The binder covers an exposed β-strand and a neighbouring hydrophobic patch on a PD-(D/E)XK endonuclease-like domain-containing protein from Planctomycetaceae. The strand offers backbone hydrogen bonds, while the patch presents aromatic and aliphatic side chains. All structures and binding effects described here are inferred by computation, not observed in experiments.

The target sequence is: MQRAVSMVLRANHYDAAFEAYLRVQRWPYVAVNEGRRAQVAEGSLKSLDFIVAAPRWGSLLVDVKGRRWPGAGDRRRRWENWVTQDDVESLARWERVFGAGYRGLFVFAYDLPAAPDDGALPRFAFRDRDYAFFGVWAEEYRRAMRSRSPRWETVWLPSRPFRELRFSLVEDGNRTVSTTAP

The starting design, a 64-residue minibinder, is: MLKFLKLIVILLKEMGPFDTEINVKGDSYYFYFDDKGDITVKGNPDAKRISKELKKLIKEKLKK

The binder's first strand pairs with target Y29, A31 and N33, and its first helix lies against target I51, W94, V97, F98 and Y102. Each mutant is compared with the baseline, the best design so far, and all edits are in the binder.

The first mutant combines K3Q and Y32L. Binder K3 grazes target S59 and Y102, while Y32, on the binder's second strand, has no lasting target contact. The mutant ranks worse. Q3 still brushes Y102, but binder L11 loses target I51 and binder S28 loses its hydrogen bond to target R23, suggesting an indirect shift in how the binder sits.

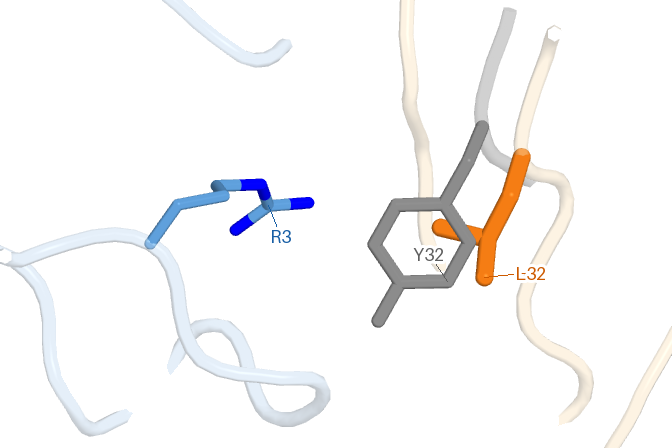
Y32L is shown with target R3, with the old side chain in gray, the new one in orange and the target in blue. The close-ups each come from a single predicted structure, whose polar contacts are dashed; the description keeps to bonds found in a majority of the models.

K3R changes the same loop lysine, alongside I10V at a helix position that rests on target F98. Predicted binding is essentially unchanged, and the baseline stays. R3 finds no stable partner, and V10 still reaches F98, so the smaller side chain appears sufficient.

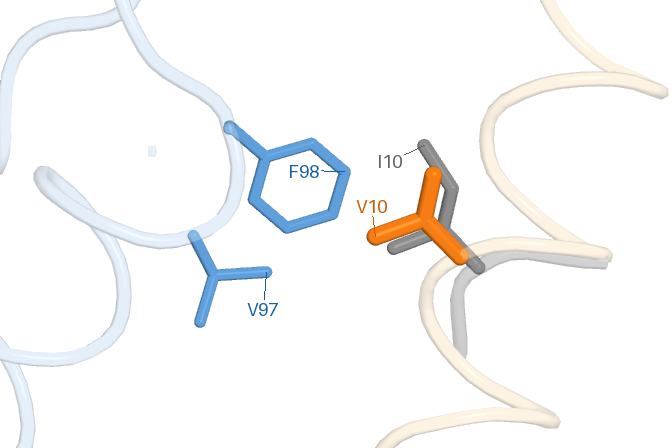
I10V is shown with target V97 and F98.

E21L and I22R alter the first strand. Binder E21 pairs with the backbone of target A31 and forms a salt bridge with target R23, close to target E19; binder I22 skims target Y29 and V30. The predicted effect is strongly negative, and no reliable binding arrangement emerges. Placing arginine near a hydrophobic surface may be costly, although the two edits cannot be separated.

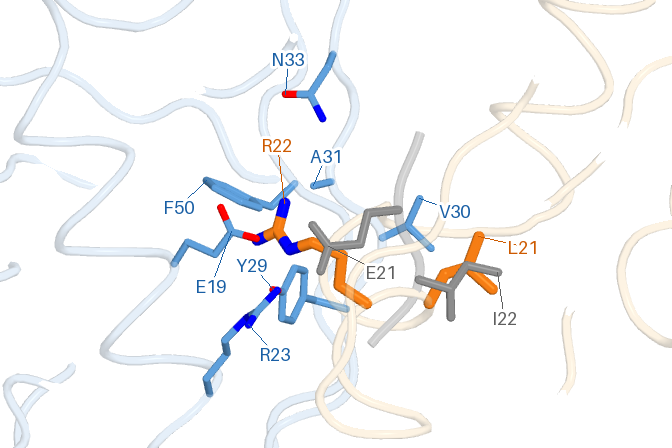
E21L and I22R are overlaid on the earlier design's pose, with target E19, R23, Y29, V30 and A31.

The next mutant carries I10L, at the contact with target F98, and N23Q, at a strand residue that lies against target Y29 and bonds to its backbone. It ranks far worse. The binder can no longer be placed with confidence, leaving no contacts to explain why such conservative edits cost so much.

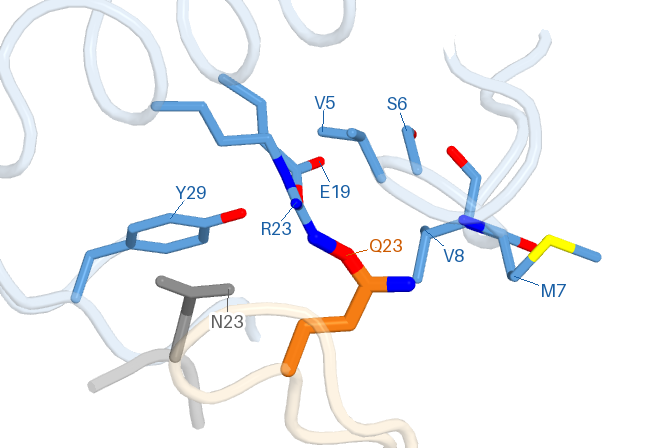
N23Q is shown with target residues including E19, R23 and Y29.

E21T replaces the glutamate near target E19 and R23, while D27S changes a second-strand residue with no regular target partner. Predicted binding is improved, and both edits enter the baseline. T21 keeps the backbone bond to target A31 and adds a hydrogen bond to target N33. Together with relief of repulsion from E19, this may outweigh the loss of the salt bridge and of the bond from binder K25 to target R26. A contribution from D27S remains possible.

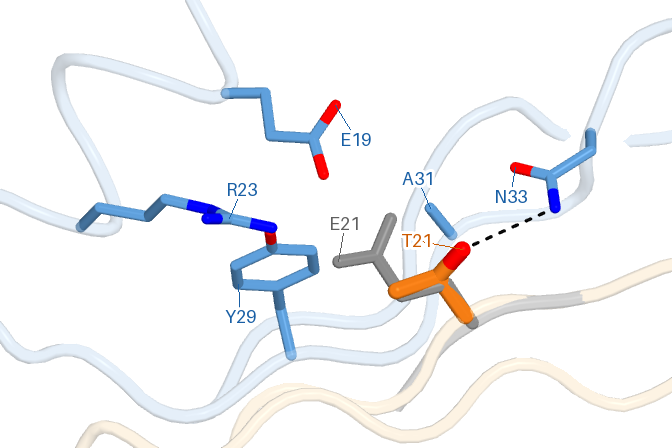
E21T is shown with target E19, R23, Y29, A31 and N33.

In this baseline, binder M15 touches target S47 and W94, and binder D19 pairs with the backbone of target N33. Editing them to give M15F and D19N is predicted to diminish binding. F15 meets target L45 and W94, but N19 loses the backbone pairing and binder L11 leaves target I51. The bulkier ring may displace the helix, or the asparagine may loosen the strand.

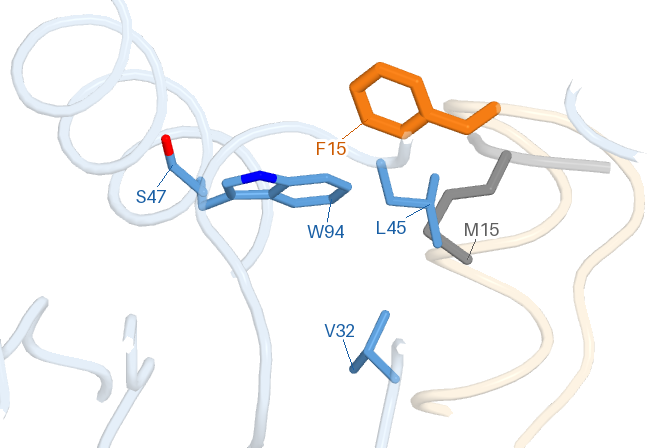
M15F is shown with target V32, L45, S47 and W94.

P17S replaces a loop proline whose backbone bonds to target R36, and Y30A truncates a second-strand residue without persistent target contact. This mutant underperforms in silico. S17 only grazes R36, although binder M15 and D19 gain packing against target R37 and N33, respectively. A more flexible loop or a less well-supported fold could account for the decline.

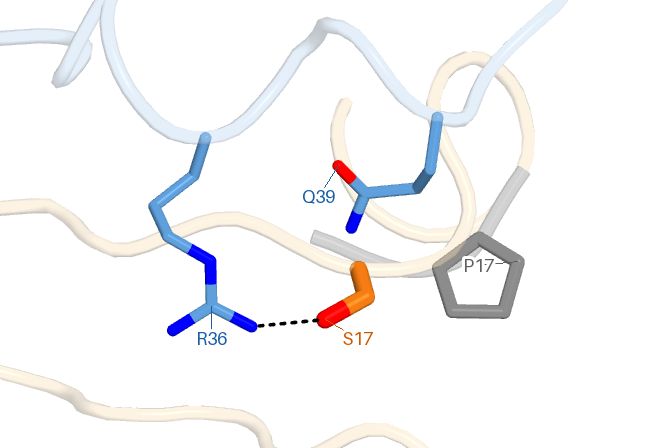
P17S is shown with target R36 and Q39.

Y30F revisits that tyrosine, together with L11Q at a helix residue nestled among target I51, W94 and F98. Predicted binding is sharply reduced, and the model settles on no dependable complex. The likelier cause is the polar amide, which is costly to bury among nonpolar groups, but Y30F is not tested alone.

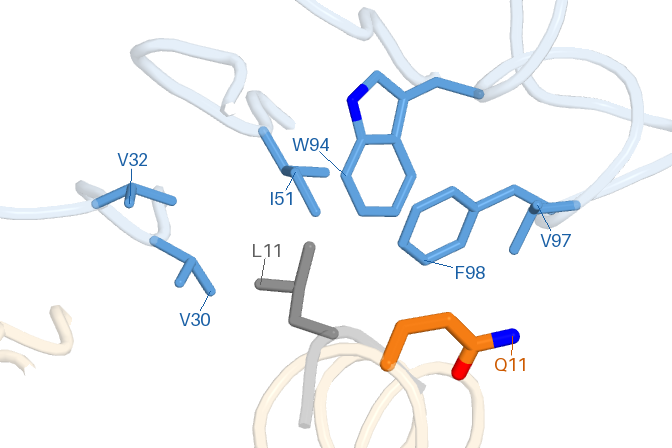
L11Q is overlaid on the earlier design's pose, with target V30, V32, I51, W94 and F98.

L11M substitutes the same leucine, and P17D the proline bonded to target R36. The pair ranks far worse. M11 touches target V32 and F98 but gives up I51 and W94, while D17 forms a salt bridge with target R37. The new charge pair apparently cannot make up for the lost fit of leucine, the lost rigidity of proline, or both.

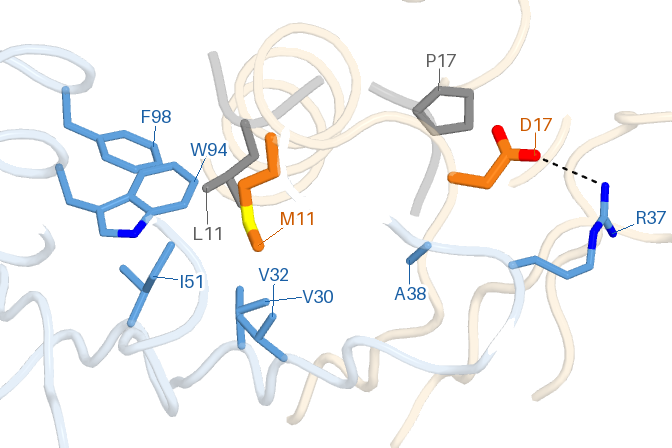
L11M and P17D are shown with target V32, R37, I51, W94 and F98.

I10W enlarges the side chain on target F98, and D19H alters the residue paired with target N33. The mutant underperforms badly in silico, with no well-defined placement on the target. Crowding by tryptophan and disturbed strand pairing are both plausible causes.

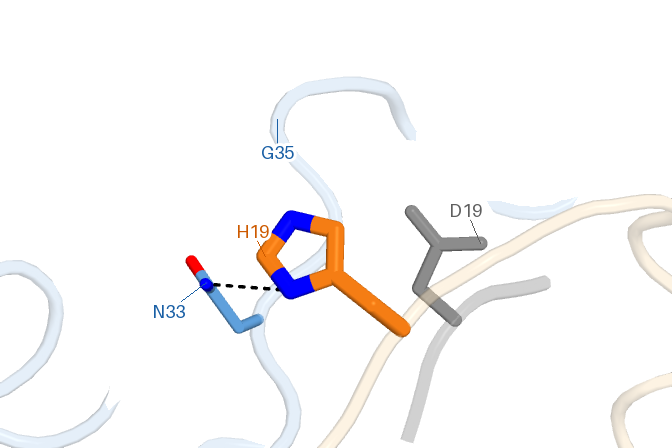
D19H is shown with target N33 and G35.

P17D next appears with D19W, changing the residues that bond to target R36 and N33. These edits are predicted to diminish binding greatly. Yet W19 keeps the pairing with N33 and lies against it, and D17 makes a backbone bond to target G35 in place of R36. The contacts do not readily explain so large a loss.

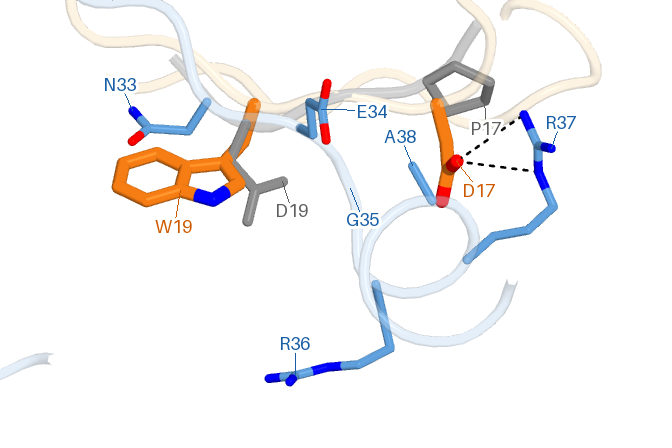
D19W and P17D are shown with target residues N33 through A38.

L7E and E14T both lie in the first helix, where L7 contacts target I51, F98 and Y102, and E14 contacts target W94 and V97. The predicted effect is positive, and this mutant becomes the baseline. E7 retains the leucine's partners and adds a hydrogen bond to Y102, while T14 stays on W94. Binder K3 and F4 also gain contact with target P28 and Y29, respectively. Glutamate may suit the rim of the patch because its methylene groups can pack while its carboxylate accepts a hydrogen bond, though either edit could supply the gain.

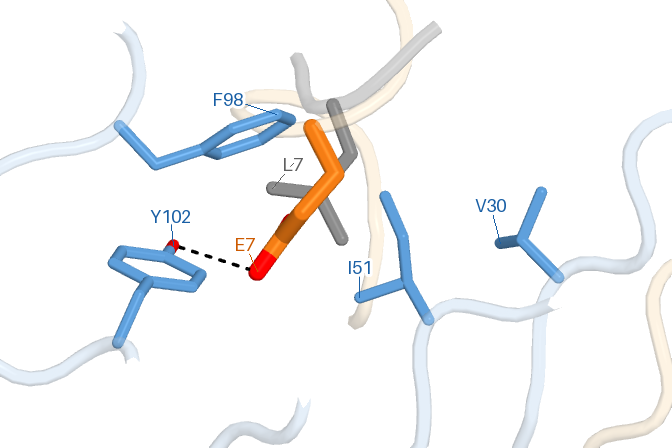
L7E is shown with target V30, I51, F98 and Y102.

F4Y, D19T and T20V are introduced together. Binder F4 sits against target P28, Y29, V30 and A53, while binder D19 and T20 bond to the backbone of target N33 and A31, respectively. Predicted binding is greatly reduced. Y4 keeps only P28 and V30, T19 preserves the pairing, and V20 trades its hydrogen bond for contact with target V32. Binder I22 also loses target V30, among other shifts, so the damage may be distributed.

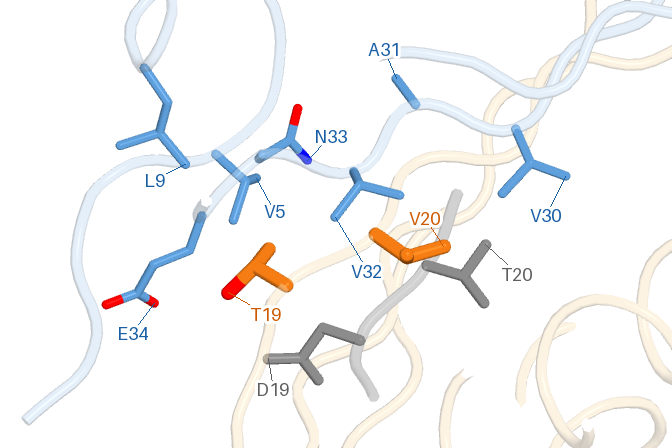
D19T and T20V are shown with target V5, L9 and V30 through E34.

Another mutant makes only D19T and T20V, at the same contacts with target N33 and A31. It too ranks far worse, so the decline does not require F4Y. T19 adds a hydrogen bond to target E34, and V20 meets target V30 and V32, but binder L11 and I22 lose target I51 and V30. Local gains along the strand may come at the expense of fit elsewhere.

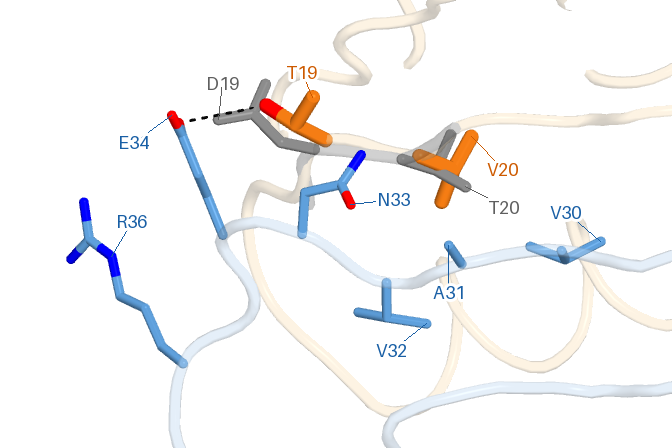
D19T and T20V are shown with target V30 through E34 and R36.

E7R reverses the charge that lies against target I51, F98 and Y102, while F18H changes a first-strand residue with no sustained target contact. The predicted effect is severely negative, and the binder's position becomes uncertain. Since leucine and glutamate both fit at position 7, arginine may be too long or unsuitably charged, although H18 could also disturb the binder.

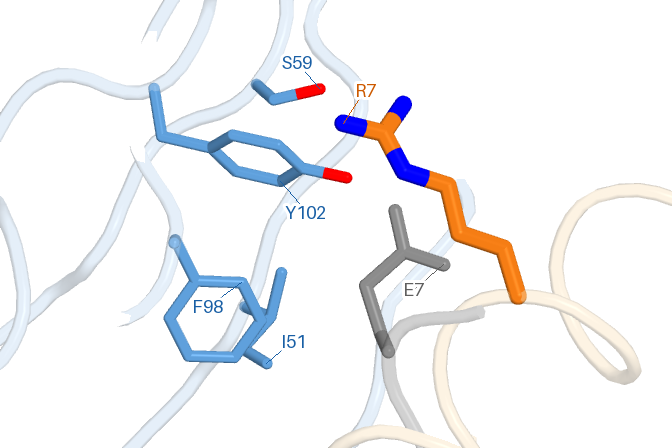
E7R is overlaid on the earlier design's pose, with target I51, S59, F98 and Y102.

T14S trims the residue on target W94, K25Y replaces a loop lysine that brushes target R26, and Y32F alters a position off the interface. The combination ranks much worse and yields no trustworthy complex. Serine may offer W94 too little surface, but the cause cannot be assigned among the three edits.

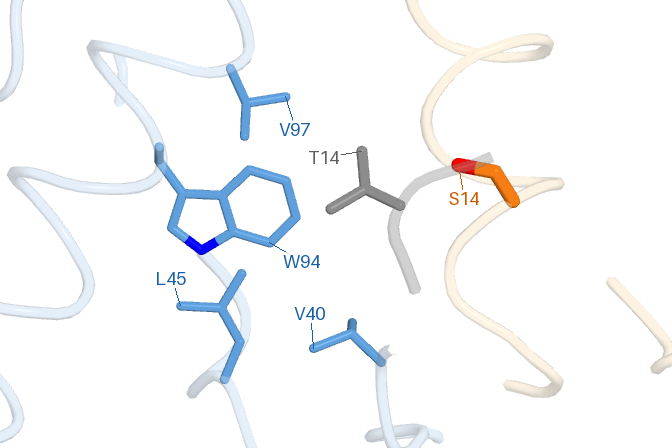
T14S is overlaid on the earlier design's pose, with target V40, L45, W94 and V97.

K3R changes the contact with target P28, while T14V and M15R change two residues on target W94, with M15 also touching target V32. This mutant substantially underperforms in silico. R3 keeps P28, and V14 reaches target W94 and V97, but R15 abandons its hydrophobic partners for a hydrogen bond to target S47. That exchange makes M15R the likeliest cause, particularly as K3R is tolerated alongside I10V.

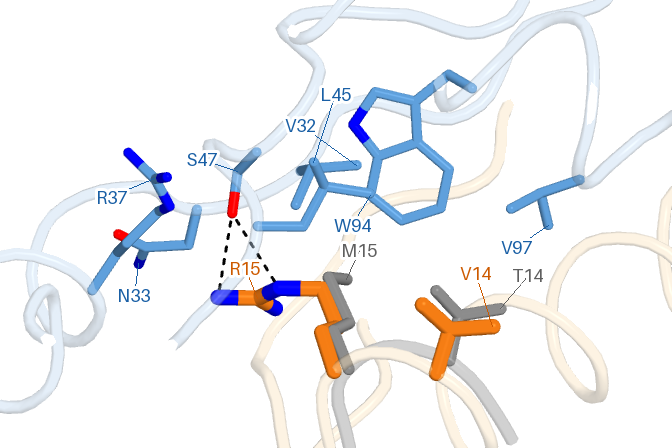
M15R and T14V are shown with target V32, S47, W94 and V97.

M15L replaces the same methionine on target V32 and W94, joined by F18V and the second-helix edit D46K, at positions lacking regular target contacts. The edits are predicted to boost binding, and all are kept. L15 stays on W94, V18 lightly touches target V32 and E34, and K46 remains off the interface. Binder L11 exchanges target F98 for V32, and binder T20 exchanges its bond to target A31 for packing on V30. A better seating of helix and strand is plausible, but no single edit can be credited.

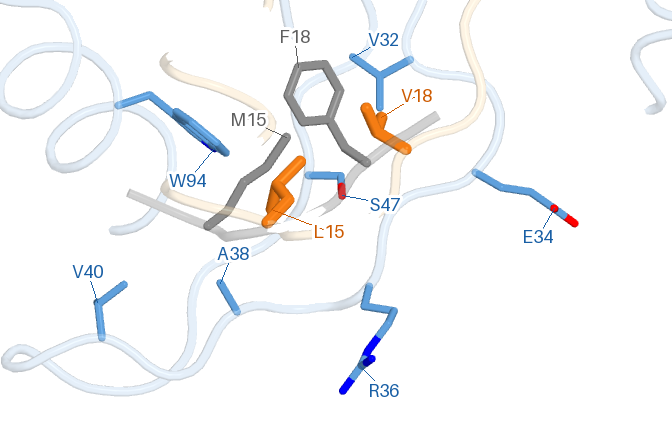
M15L and F18V are shown with target V32, E34, S47 and W94.

This last mutant is the best design overall. It carries L7E, E14T, M15L, F18V, E21T, D27S and D46K, ranks far better than the starting design, and has a confidently predicted interface.

Its sequence is: MLKFLKEIVILLKTLGPVDTTINVKGSSYYFYFDDKGDITVKGNPKAKRISKELKKLIKEKLKK

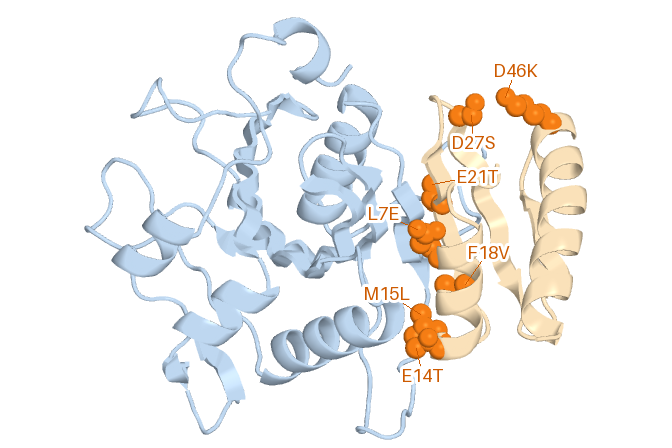
The whole final complex is shown with the target in pale blue, the binder in pale orange and side chains that differ from the start as orange spheres.

Against this target, the predictions favor a binder that both extends the exposed strand and covers the hydrophobic patch. Binder D19, T21 and N23 pair with the backbone at target N33 and E34, A31 and Y29, while binder T20 and I22 rest on target V30. A small, neutral hydrogen-bonding side chain appears to suit position 21, near target E19. Binder K25 and S28 add hydrogen bonds to target R26 and R23.

Over the patch, the favored binder has phenylalanine at position 4 against target P28 to V30, a side chain at 7 that can both pack and bond to target Y102, and a β-branched hydrophobic residue at 10 on target F98. Leucine at 11 fits between target V32, I51 and W94, and compact, uncharged residues at 14 and 15 complete the cover of W94.

The predictions disfavor mutants with arginine at binder position 7, 15 or 22, aromatic bulk at 10 or 15, or replacements of L11, P17 or D19. Because the edits come in combinations, these preferences remain inferences. They suggest that a new hydrogen bond or salt bridge is most likely to improve predicted binding when the hydrophobic packing and strand pairing are preserved.